# Fitting a nanobody to the charged surface of SixA

How does a binder grip a surface where acids and bases sit side by side with aromatic rings? Burying a charge costs it the company of water, and a group that attracts one neighbor may repel the next. That is the problem posed by this site on SixA, a bacterial phosphohistidine phosphatase.

The target sequence: MRELYLLRHAKSSWDDPALADHDRPLSGRGERAAPLMGRYMAEQGLFPDHVLVSPARRTRRTWKLLASELGQGYSEAEFHDDIYNASADRLLTLLRQVPDDVARVLLVGHNPGLEDLASSLADEDSDADAAARMREKYPTAALACFEVQEQWSALDHGTACLTRFVVPRALEMDAE

The starting nanobody: EVQLVESGGGLVQAGGSLRLSCVASGITIKYRAIAWYRQPPGNERDWVATIVGSYTDYADSVKGRFTVSRDNAKNTLYLQMNSLEPEDTATYYCWDEFRDIWGQGTLVTVSS

The two are predicted to dock like this:
Amino acid sequence: MRELYLLRHAKSSWDDPALADHDRPLSGRGERAAPLMGRYMAEQGLFPDHVLVSPARRTRRTWKLLASELGQGYSEAEFHDDIYNASADRLLTLLRQVPDDVARVLLVGHNPGLEDLASSLADEDSDADAAARMREKYPTAALACFEVQEQWSALDHGTACLTRFVVPRALEMDAE
Amino acid sequence: EVQLVESGGGLVQAGGSLRLSCVASGITIKYRAIAWYRQPPGNERDWVATIVGSYTDYADSVKGRFTVSRDNAKNTLYLQMNSLEPEDTATYYCWDEFRDIWGQGTLVTVSS
């Protein structure tokens, strides 16, 4: 059995309008949300074997902060241009290229392509509450977790079971 | 074992050019976030440039004069330095940000 984790980057800042979109940093809120999501993943045993990250500053920083909570050995990631502001179809093409012996994939990317991909992948056996929440809103730093029954090369519309959809706001309230 | 090895430093007159190389082993540089830093004599390391995928970014002090590039077949990162000034005198390092691994450095001296 394979697992796919789809993470939207944490909240970014528009404080410096001279910066190109690719260069936008995380906001203070984003700087806090990313490690919170990392702690959640560690507590739940969600440890990726293969990590694919957009090269944008906000996605790189999100991964760096999250990875620090997963422990030693999670400094590894592949940065792929194909993820930056990618459509769902481009993300799917990239995921189909993952070697079939990889068990757990994390992809850190951007909306709307990320949320479109997540909605497309979810099958009829998906957790109904998680799917409904995911389709309502896919906020920054939200995490969708899927069980993938087939090979990565067979990943397609309706071929993955959504088991969790987690947002940082829910974890912030629990931490209080 | 992961290593980054810089080369190409030397003595150059102001207005001149140098190209630095950073050869990587134990990693595939194509997929890494790699940066150039420099340490002027008696000072701290300053960020110079970053390359991640096709994306490049530069410190304001070097924009328009320095260009970072990558040769994936040779697993090598380059820093092309043009219009060099005495203030560019430093030991130059490449750094894999996420593994937190530094090269040994290569010294660049720019004479006036």
């Amino acid at each position: 059995m394979r697992e796919l984790y789809l993470l939207r980057h944490a909240k970014s800042s528009w404080d410096d309008p001279a910066l190109a979109d690719h260069d936008r940093p995380l906001s203070g809120r984003g700087e806090r949300a990313a490690p919170l999501m990392g702690r959640y993943m560690a507590e739940q045993g969600l440890f990726p074997d293969h990590v694919l990250v957009s090269p944008a500053r906000r996605t790189r920083r999100t991964w760096k902060l999250l990875a620090s909570e997963l422990g030693q050995g999670y400094s590894e990631a592949e940065f792929h241009d194909d993820i930056y502001n990618a459509s769902a179809d481009r993300l799917l093409t990239l995921l189909r290229q993952v070697p079939d012996d990889v068990a757990r994939v994390l992809l850190v990317g951007h909306n709307p392509g990320l949320e479109d991909l997540a909605s497309s992948l979810a099958d009829e056996d998906s957790d109904a509450d998680a799917a409904a929440r995911m389709r309502e809103k896919y906020p920054t730093a939200a995490l969708a977790c899927f069980e993938v029954q087939e090979q990565w090369s067979a990943l397609d519309h309706g071929t993955a079971c959504l088991t969790r959809f987690v947002v940082p706001r829910a974890l912030e309230m629990d931490a209080e | 074992e992961v290593q980054l090895v810089e080369s190409g430093g030397g003595l150059v007159q102001a207005g001149g050019s140098l190209r630095l190389s950073c050869v990587a082993s134990g990693i595939t540089i194509k997929y890494r976030a790699i940066a150039w830093y420099r340490q002027p004599p008696g000072n701290e390391r300053d960020w110079v440039a970053t390359i991640v995928g096709s994306y490049t970014d530069y410190a304001d002090s070097v924009k328009g004069r320095f260009t970072v590039s990558r040769d994936n077949a040779k697993n090598t990162l380059y820093l092309q330095m043009n219009s060099l000034e005495p203030e560019d005198t430093a030991t130059y390092y490449c750094w894999d940000e996420f593994r937190d691994i530094w090269g040994q450095g290569t010294l660049v001296t720019v004479s006036s």

Computation supplies every structure and every gain or loss in binding here, and no experiment has checked them. Numbering runs sequentially along each chain, without an antibody scheme. Each round alters the binder, usually in one of its three binding loops (CDR1 to CDR3), and compares the result with the running best.

## 1. What does valine 52 to methionine do?

Predicted binding is sharply reduced, so valine stays. In CDR2, Val52 nestles against the target's Pro55, Arg60 and Phe79. With methionine, no reliable bound arrangement emerges, which suggests the longer chain does not fit.

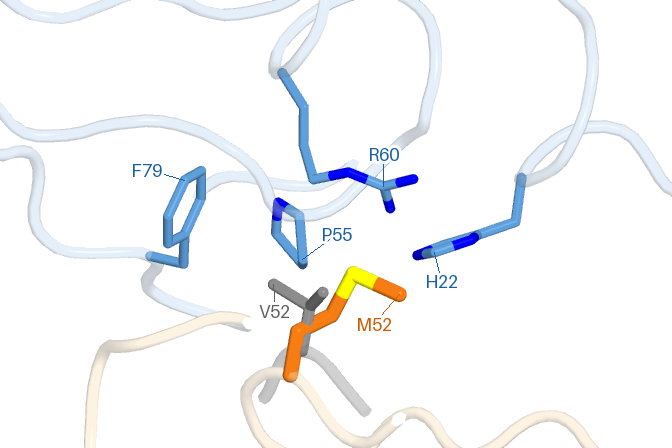
Valine 52 to methionine near the target's Pro55, Arg60 and Phe79, with the old side chain gray, the new one orange and target residues blue. Dashes in these pictures mark polar contacts in a single prediction; a bond that most other predictions lack is treated as absent in the text.

## 2. How does glycine 53 to tryptophan fare?

The swap is predicted to be harmful and is dropped. Gly53 only grazes the target's Asp81, while tryptophan lies against Phe79, His80 and Asp81, and the binder's Phe98 picks up the target's Tyr74. The added contact does not explain the loss, but the loop may need glycine's flexibility.

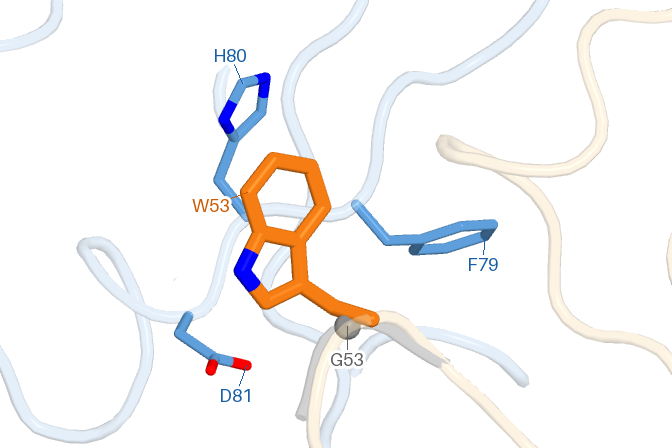
Glycine 53 to tryptophan beside the target's Phe79, His80 and Asp81.

## 3. What about arginine 32 to tryptophan?

Predicted binding is essentially unchanged, and arginine remains. In CDR1, Arg32 forms a salt bridge with the target's Glu76 and a hydrogen bond to the backbone of Ala77. Tryptophan makes neither, merely brushing Ala77 and Phe79, so those bonds seem dispensable here.

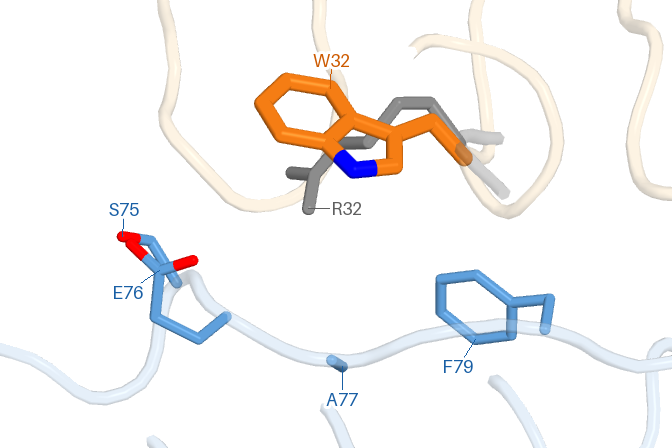
Arginine 32 to tryptophan near the target's Glu76, Ala77 and Phe79.

## 4. What happens with tyrosine 31 to isoleucine, tyrosine 55 to lysine and arginine 99 to asparagine?

Together they are predicted to be very harmful, and none is kept. Beforehand, Tyr31 rests on the target's Glu78 and His80 and bonds backbone to backbone with Phe79, Tyr55 leans on His22, and Arg99 pairs with Glu76. The variant has no dependable placement, and the blame cannot be assigned to one swap.

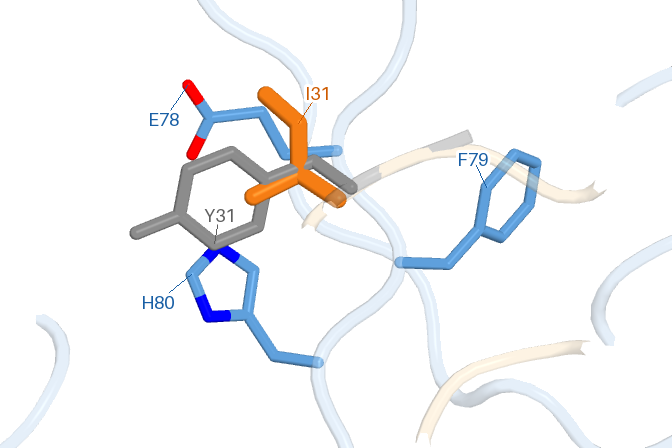
Tyrosine 31 to isoleucine, overlaid on the earlier design's pose, with the target's Glu78, Phe79 and His80.

## 5. Where does tyrosine 55 to phenylalanine lead?

Predicted binding is improved, making this the running best. Tyrosine contacts only the target's His22, whereas phenylalanine also reaches Pro55 and Tyr84. Without a hydroxyl to keep hydrated, the ring probably settles more easily among these residues.

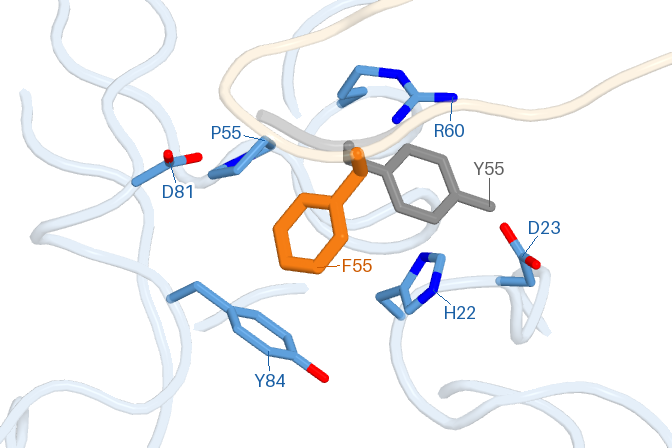
Tyrosine 55 to phenylalanine with the target's His22, Pro55 and Tyr84.

## 6. What comes of valine 52 to isoleucine?

This swap is predicted to be severely harmful and is discarded. Isoleucine meets the target's Pro55, Arg60 and Phe79 just as valine does, but the binder's Arg32 loses its bond to Ala77, Ala33 leaves Phe79, and Phe98 leaves Arg60. One extra carbon may be enough to wedge the surfaces apart.

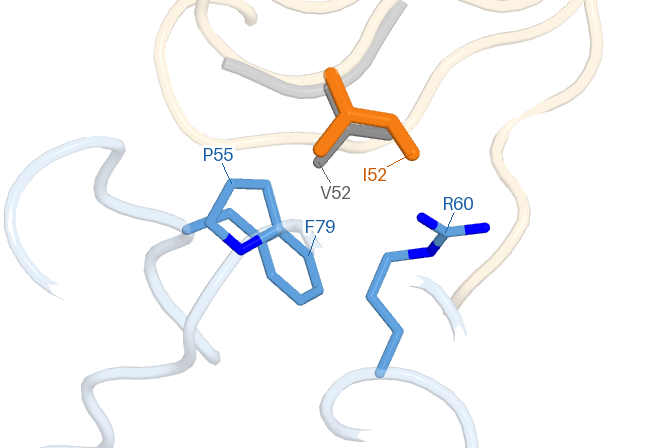
Valine 52 to isoleucine among the target's Pro55, Arg60 and Phe79.

## 7. How do tyrosine 31 to tryptophan, arginine 32 to glutamine and phenylalanine 98 to methionine fare?

The trio is predicted to be helpful, and all three enter the running best. Trp31 preserves tyrosine's contacts. Gln32 keeps the hydrogen bond to the target's Ala77 but gives up the Glu76 salt bridge. In CDR3, Met98 retains Arg60, Lys64 and Phe79 while letting go of Trp63.

Next door, the binder's Glu97 moves its salt bridge from Lys64 to Arg60, packs against that arginine and gains a backbone hydrogen bond to Lys64. Flexible methionine might allow this rearrangement, though no single swap can be credited.

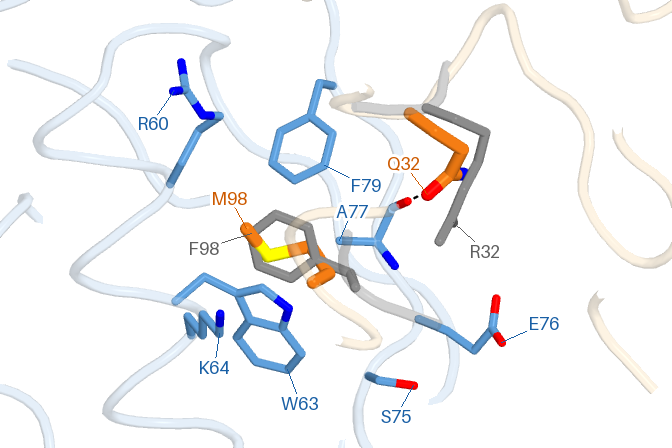
Phenylalanine 98 to methionine and arginine 32 to glutamine, with the target's Arg60, Trp63, Lys64, Glu76, Ala77 and Phe79.

## 8. What does aspartate 100 to glutamate change?

The swap is predicted to be harmless, but brings no gain and is left out. Asp100 has no consistent partner, while the longer glutamate reaches the target's Lys64 for a salt bridge. Meanwhile, the binder's Ala33 slips off Phe79 and Glu97 stops packing against Arg60, perhaps offsetting any benefit.

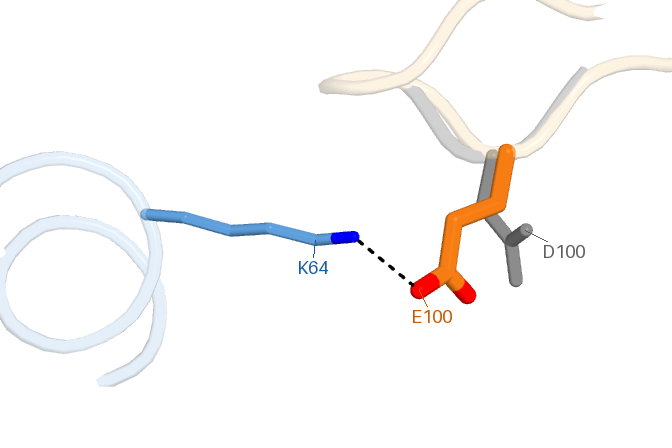
Aspartate 100 to glutamate beside the target's Lys64.

## 9. And arginine 99 to glutamate?

Predicted binding is greatly reduced, so arginine stays. Arg99 pairs with the target's Glu76, and the reversed charge yields no trustworthy complex. Repulsion between two acids is the likely cause.

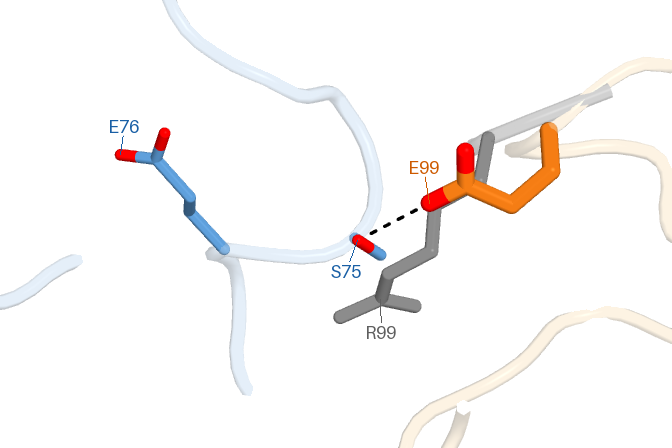
Arginine 99 to glutamate near the target's Ser75 and Glu76.

## 10. What follows from alanine 33 to phenylalanine?

Predicted binding is heavily reduced, and alanine is retained. Its methyl group sits on the target's Phe79. The ring touches Arg60 as well, but the binder's Glu97 and Met98 both lose their hold on that arginine, salt bridge included. The bulk appears to displace better partners.

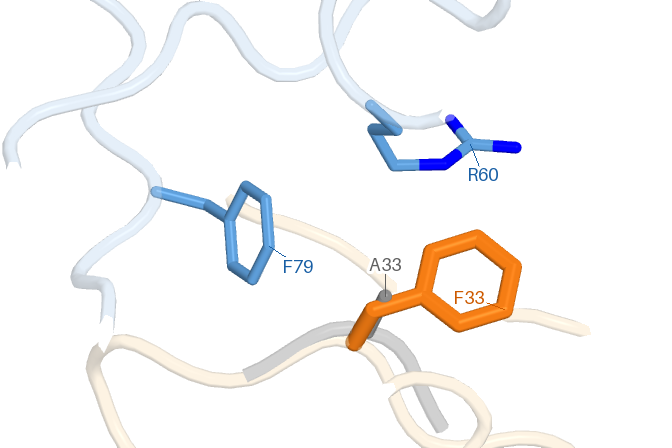
Alanine 33 to phenylalanine with the target's Arg60 and Phe79.

## 11. How does phenylalanine 55 to serine turn out?

It is predicted to be harmful, so phenylalanine stays. The ring covers the target's His22, Pro55 and Tyr84, while serine scarcely reaches His22. A small polar group presumably leaves too much of this patch bare.

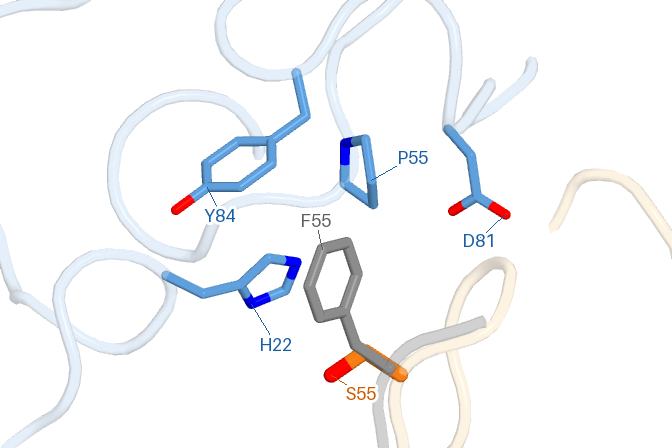
Phenylalanine 55 to serine near the target's His22, Pro55 and Tyr84.

## 12. What is the effect of glycine 53 to aspartate?

Predicted binding is reduced, and glycine remains. Aspartate presses against the target's Asp81 and hydrogen-bonds to its backbone, and the binder's Phe55 also gains contact there. However, two negative charges now sit close together. Since tryptophan also fares poorly, losing glycine may matter alongside the repulsion.

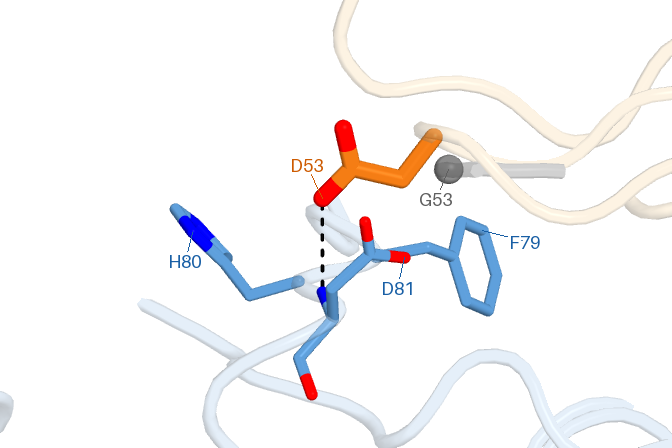
Glycine 53 to aspartate beside the target's Phe79, His80 and Asp81.

## 13. What happens with arginine 99 to lysine?

Predicted binding is about the same, and the running best keeps arginine. Either side chain forms the salt bridge with the target's Glu76, suggesting that positive charge matters more than its exact shape.

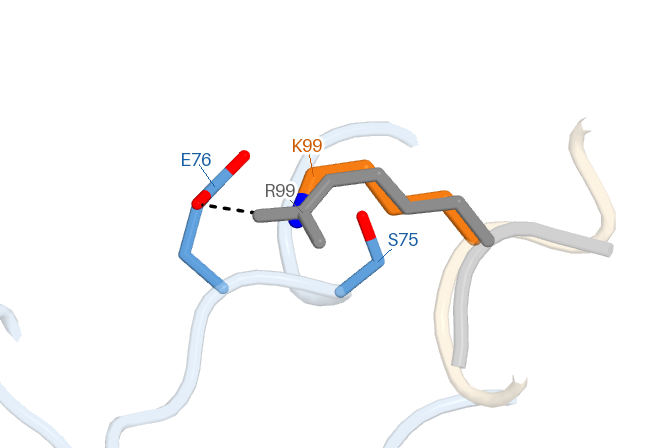
Arginine 99 to lysine near the target's Ser75 and Glu76.

## 14. What about phenylalanine 55 to isoleucine?

This swap is predicted to be harmless, though it is not adopted. Isoleucine holds the target's His22 and Pro55 but misses Tyr84. Nonpolar bulk seems sufficient, with or without a ring.

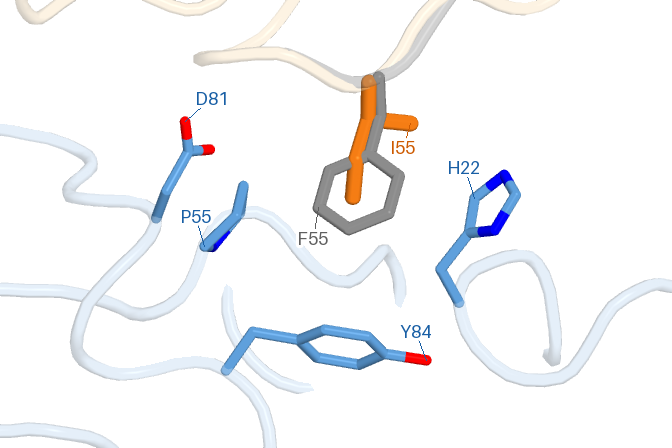
Phenylalanine 55 to isoleucine with the target's His22, Pro55 and Tyr84.

## 15. Where does alanine 33 to aspartate lead?

It is predicted to be very harmful, so alanine stays. Ala33 rests on the target's Phe79, but with aspartate the binder finds no convincing position. Burying a charge against that ring is probably costly, even with the target's Arg60 nearby.

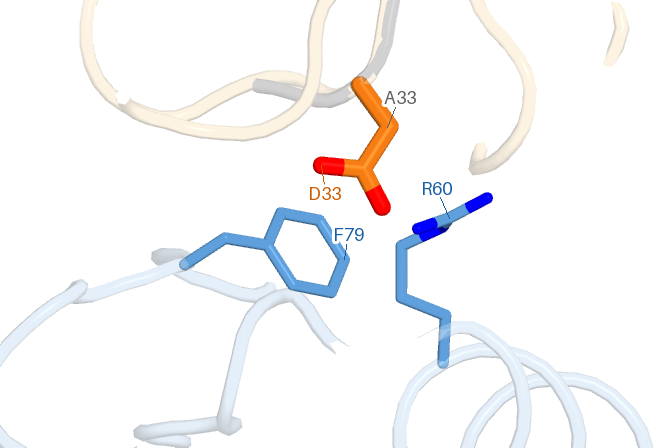
Alanine 33 to aspartate, overlaid on the earlier design's pose, with the target's Arg60 and Phe79.

## 16. What does arginine 99 to serine do?

Predicted binding is reduced, and the swap is set aside. Serine forfeits the salt bridge with the target's Glu76 and only skims Ser75, while the binder's Met98 loses contact with Arg60. A charge pattern emerges: positive does best, neutral worse and negative worst.

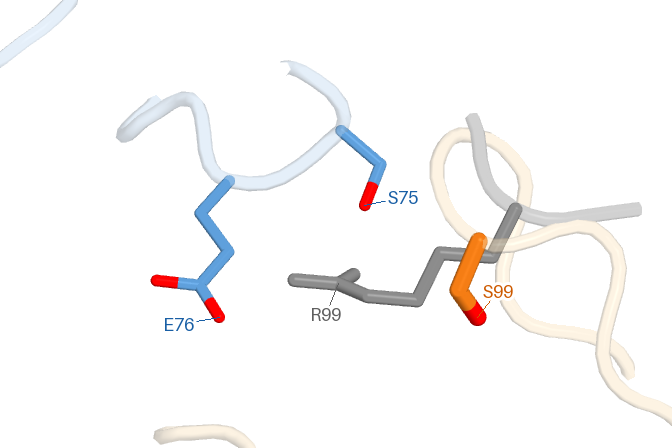
Arginine 99 to serine near the target's Ser75 and Glu76.

## 17. How does aspartate 57 to threonine fare?

The swap is predicted to be helpful and joins the running best. In CDR2, Asp57 sits close to another acid, the target's Asp23. Neutral threonine packs against that residue instead, so the gain plausibly comes from relieving repulsion.

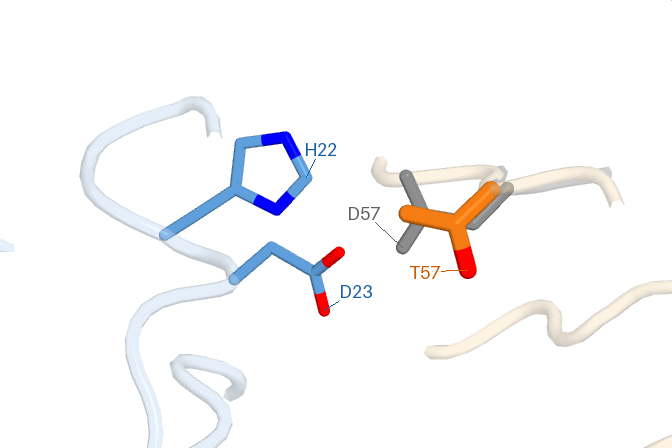
Aspartate 57 to threonine beside the target's His22 and Asp23.

## 18. What does aspartate 100 to glutamate do in this setting?

Predicted binding is virtually unchanged, and aspartate stays. In the current running best, Asp100 already forms a salt bridge with the target's Lys64. Glutamate keeps the pairing and adds some packing, to no clear advantage.

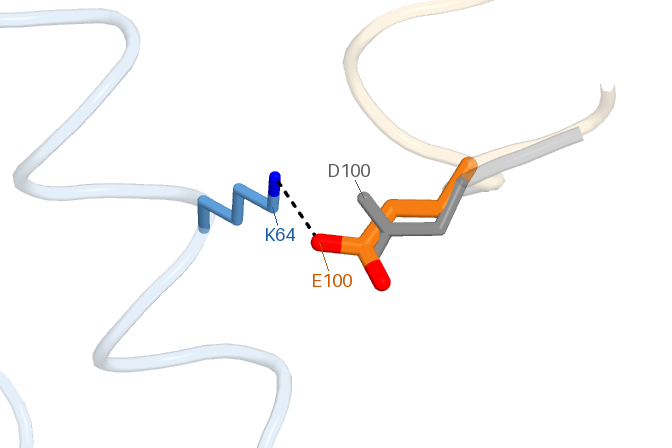
Aspartate 100 to glutamate with the target's Lys64.

## What the predictions favor

The best design overall comes from round 17 and carries Trp31, Gln32, Phe55, Thr57 and Met98. Its predicted binding is greatly improved over the start, and its interface is modelled with confidence.

Its sequence: EVQLVESGGGLVQAGGSLRLSCVASGITIKWQAIAWYRQPPGNERDWVATIVGSFTTYADSVKGRFTVSRDNAKNTLYLQMNSLEPEDTATYYCWDEMRDIWGQGTLVTVSS

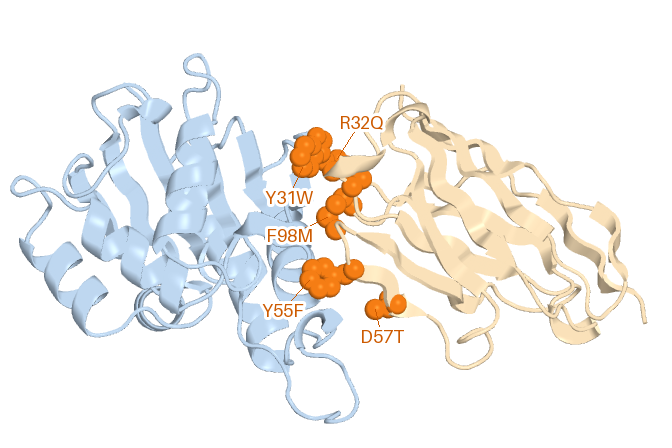
The final complex, with the target pale blue, the binder pale orange and side chains that differ from the start as orange spheres.

Around the target's Phe79 and Arg60, the predictions favor a close, nonpolar fit from the binder's Ala33, Val52 and Met98. Avoid enlarging positions 33 and 52 or placing an acid at 33. Along the adjoining target strand, Trp31 packs on Glu78 and His80 and bonds to Phe79's backbone, while position 32 is more forgiving.

In CDR2, the models prefer glycine at 53, beside Ser54 and its hydrogen bonds to the target's Asp81. Position 55 is best served by a sizeable nonpolar side chain, phenylalanine or isoleucine, against the target's His22 and Pro55.

The remaining preferences concern charge. The binder's Glu97 and Asp100 answer the target's Arg60 and Lys64, and position 99 calls for arginine or lysine opposite Glu76. Neutral threonine suits position 57, opposite Asp23. Above all, the predictions favor keeping the binder's acids away from the target's: every swap that brings two together reduces predicted binding.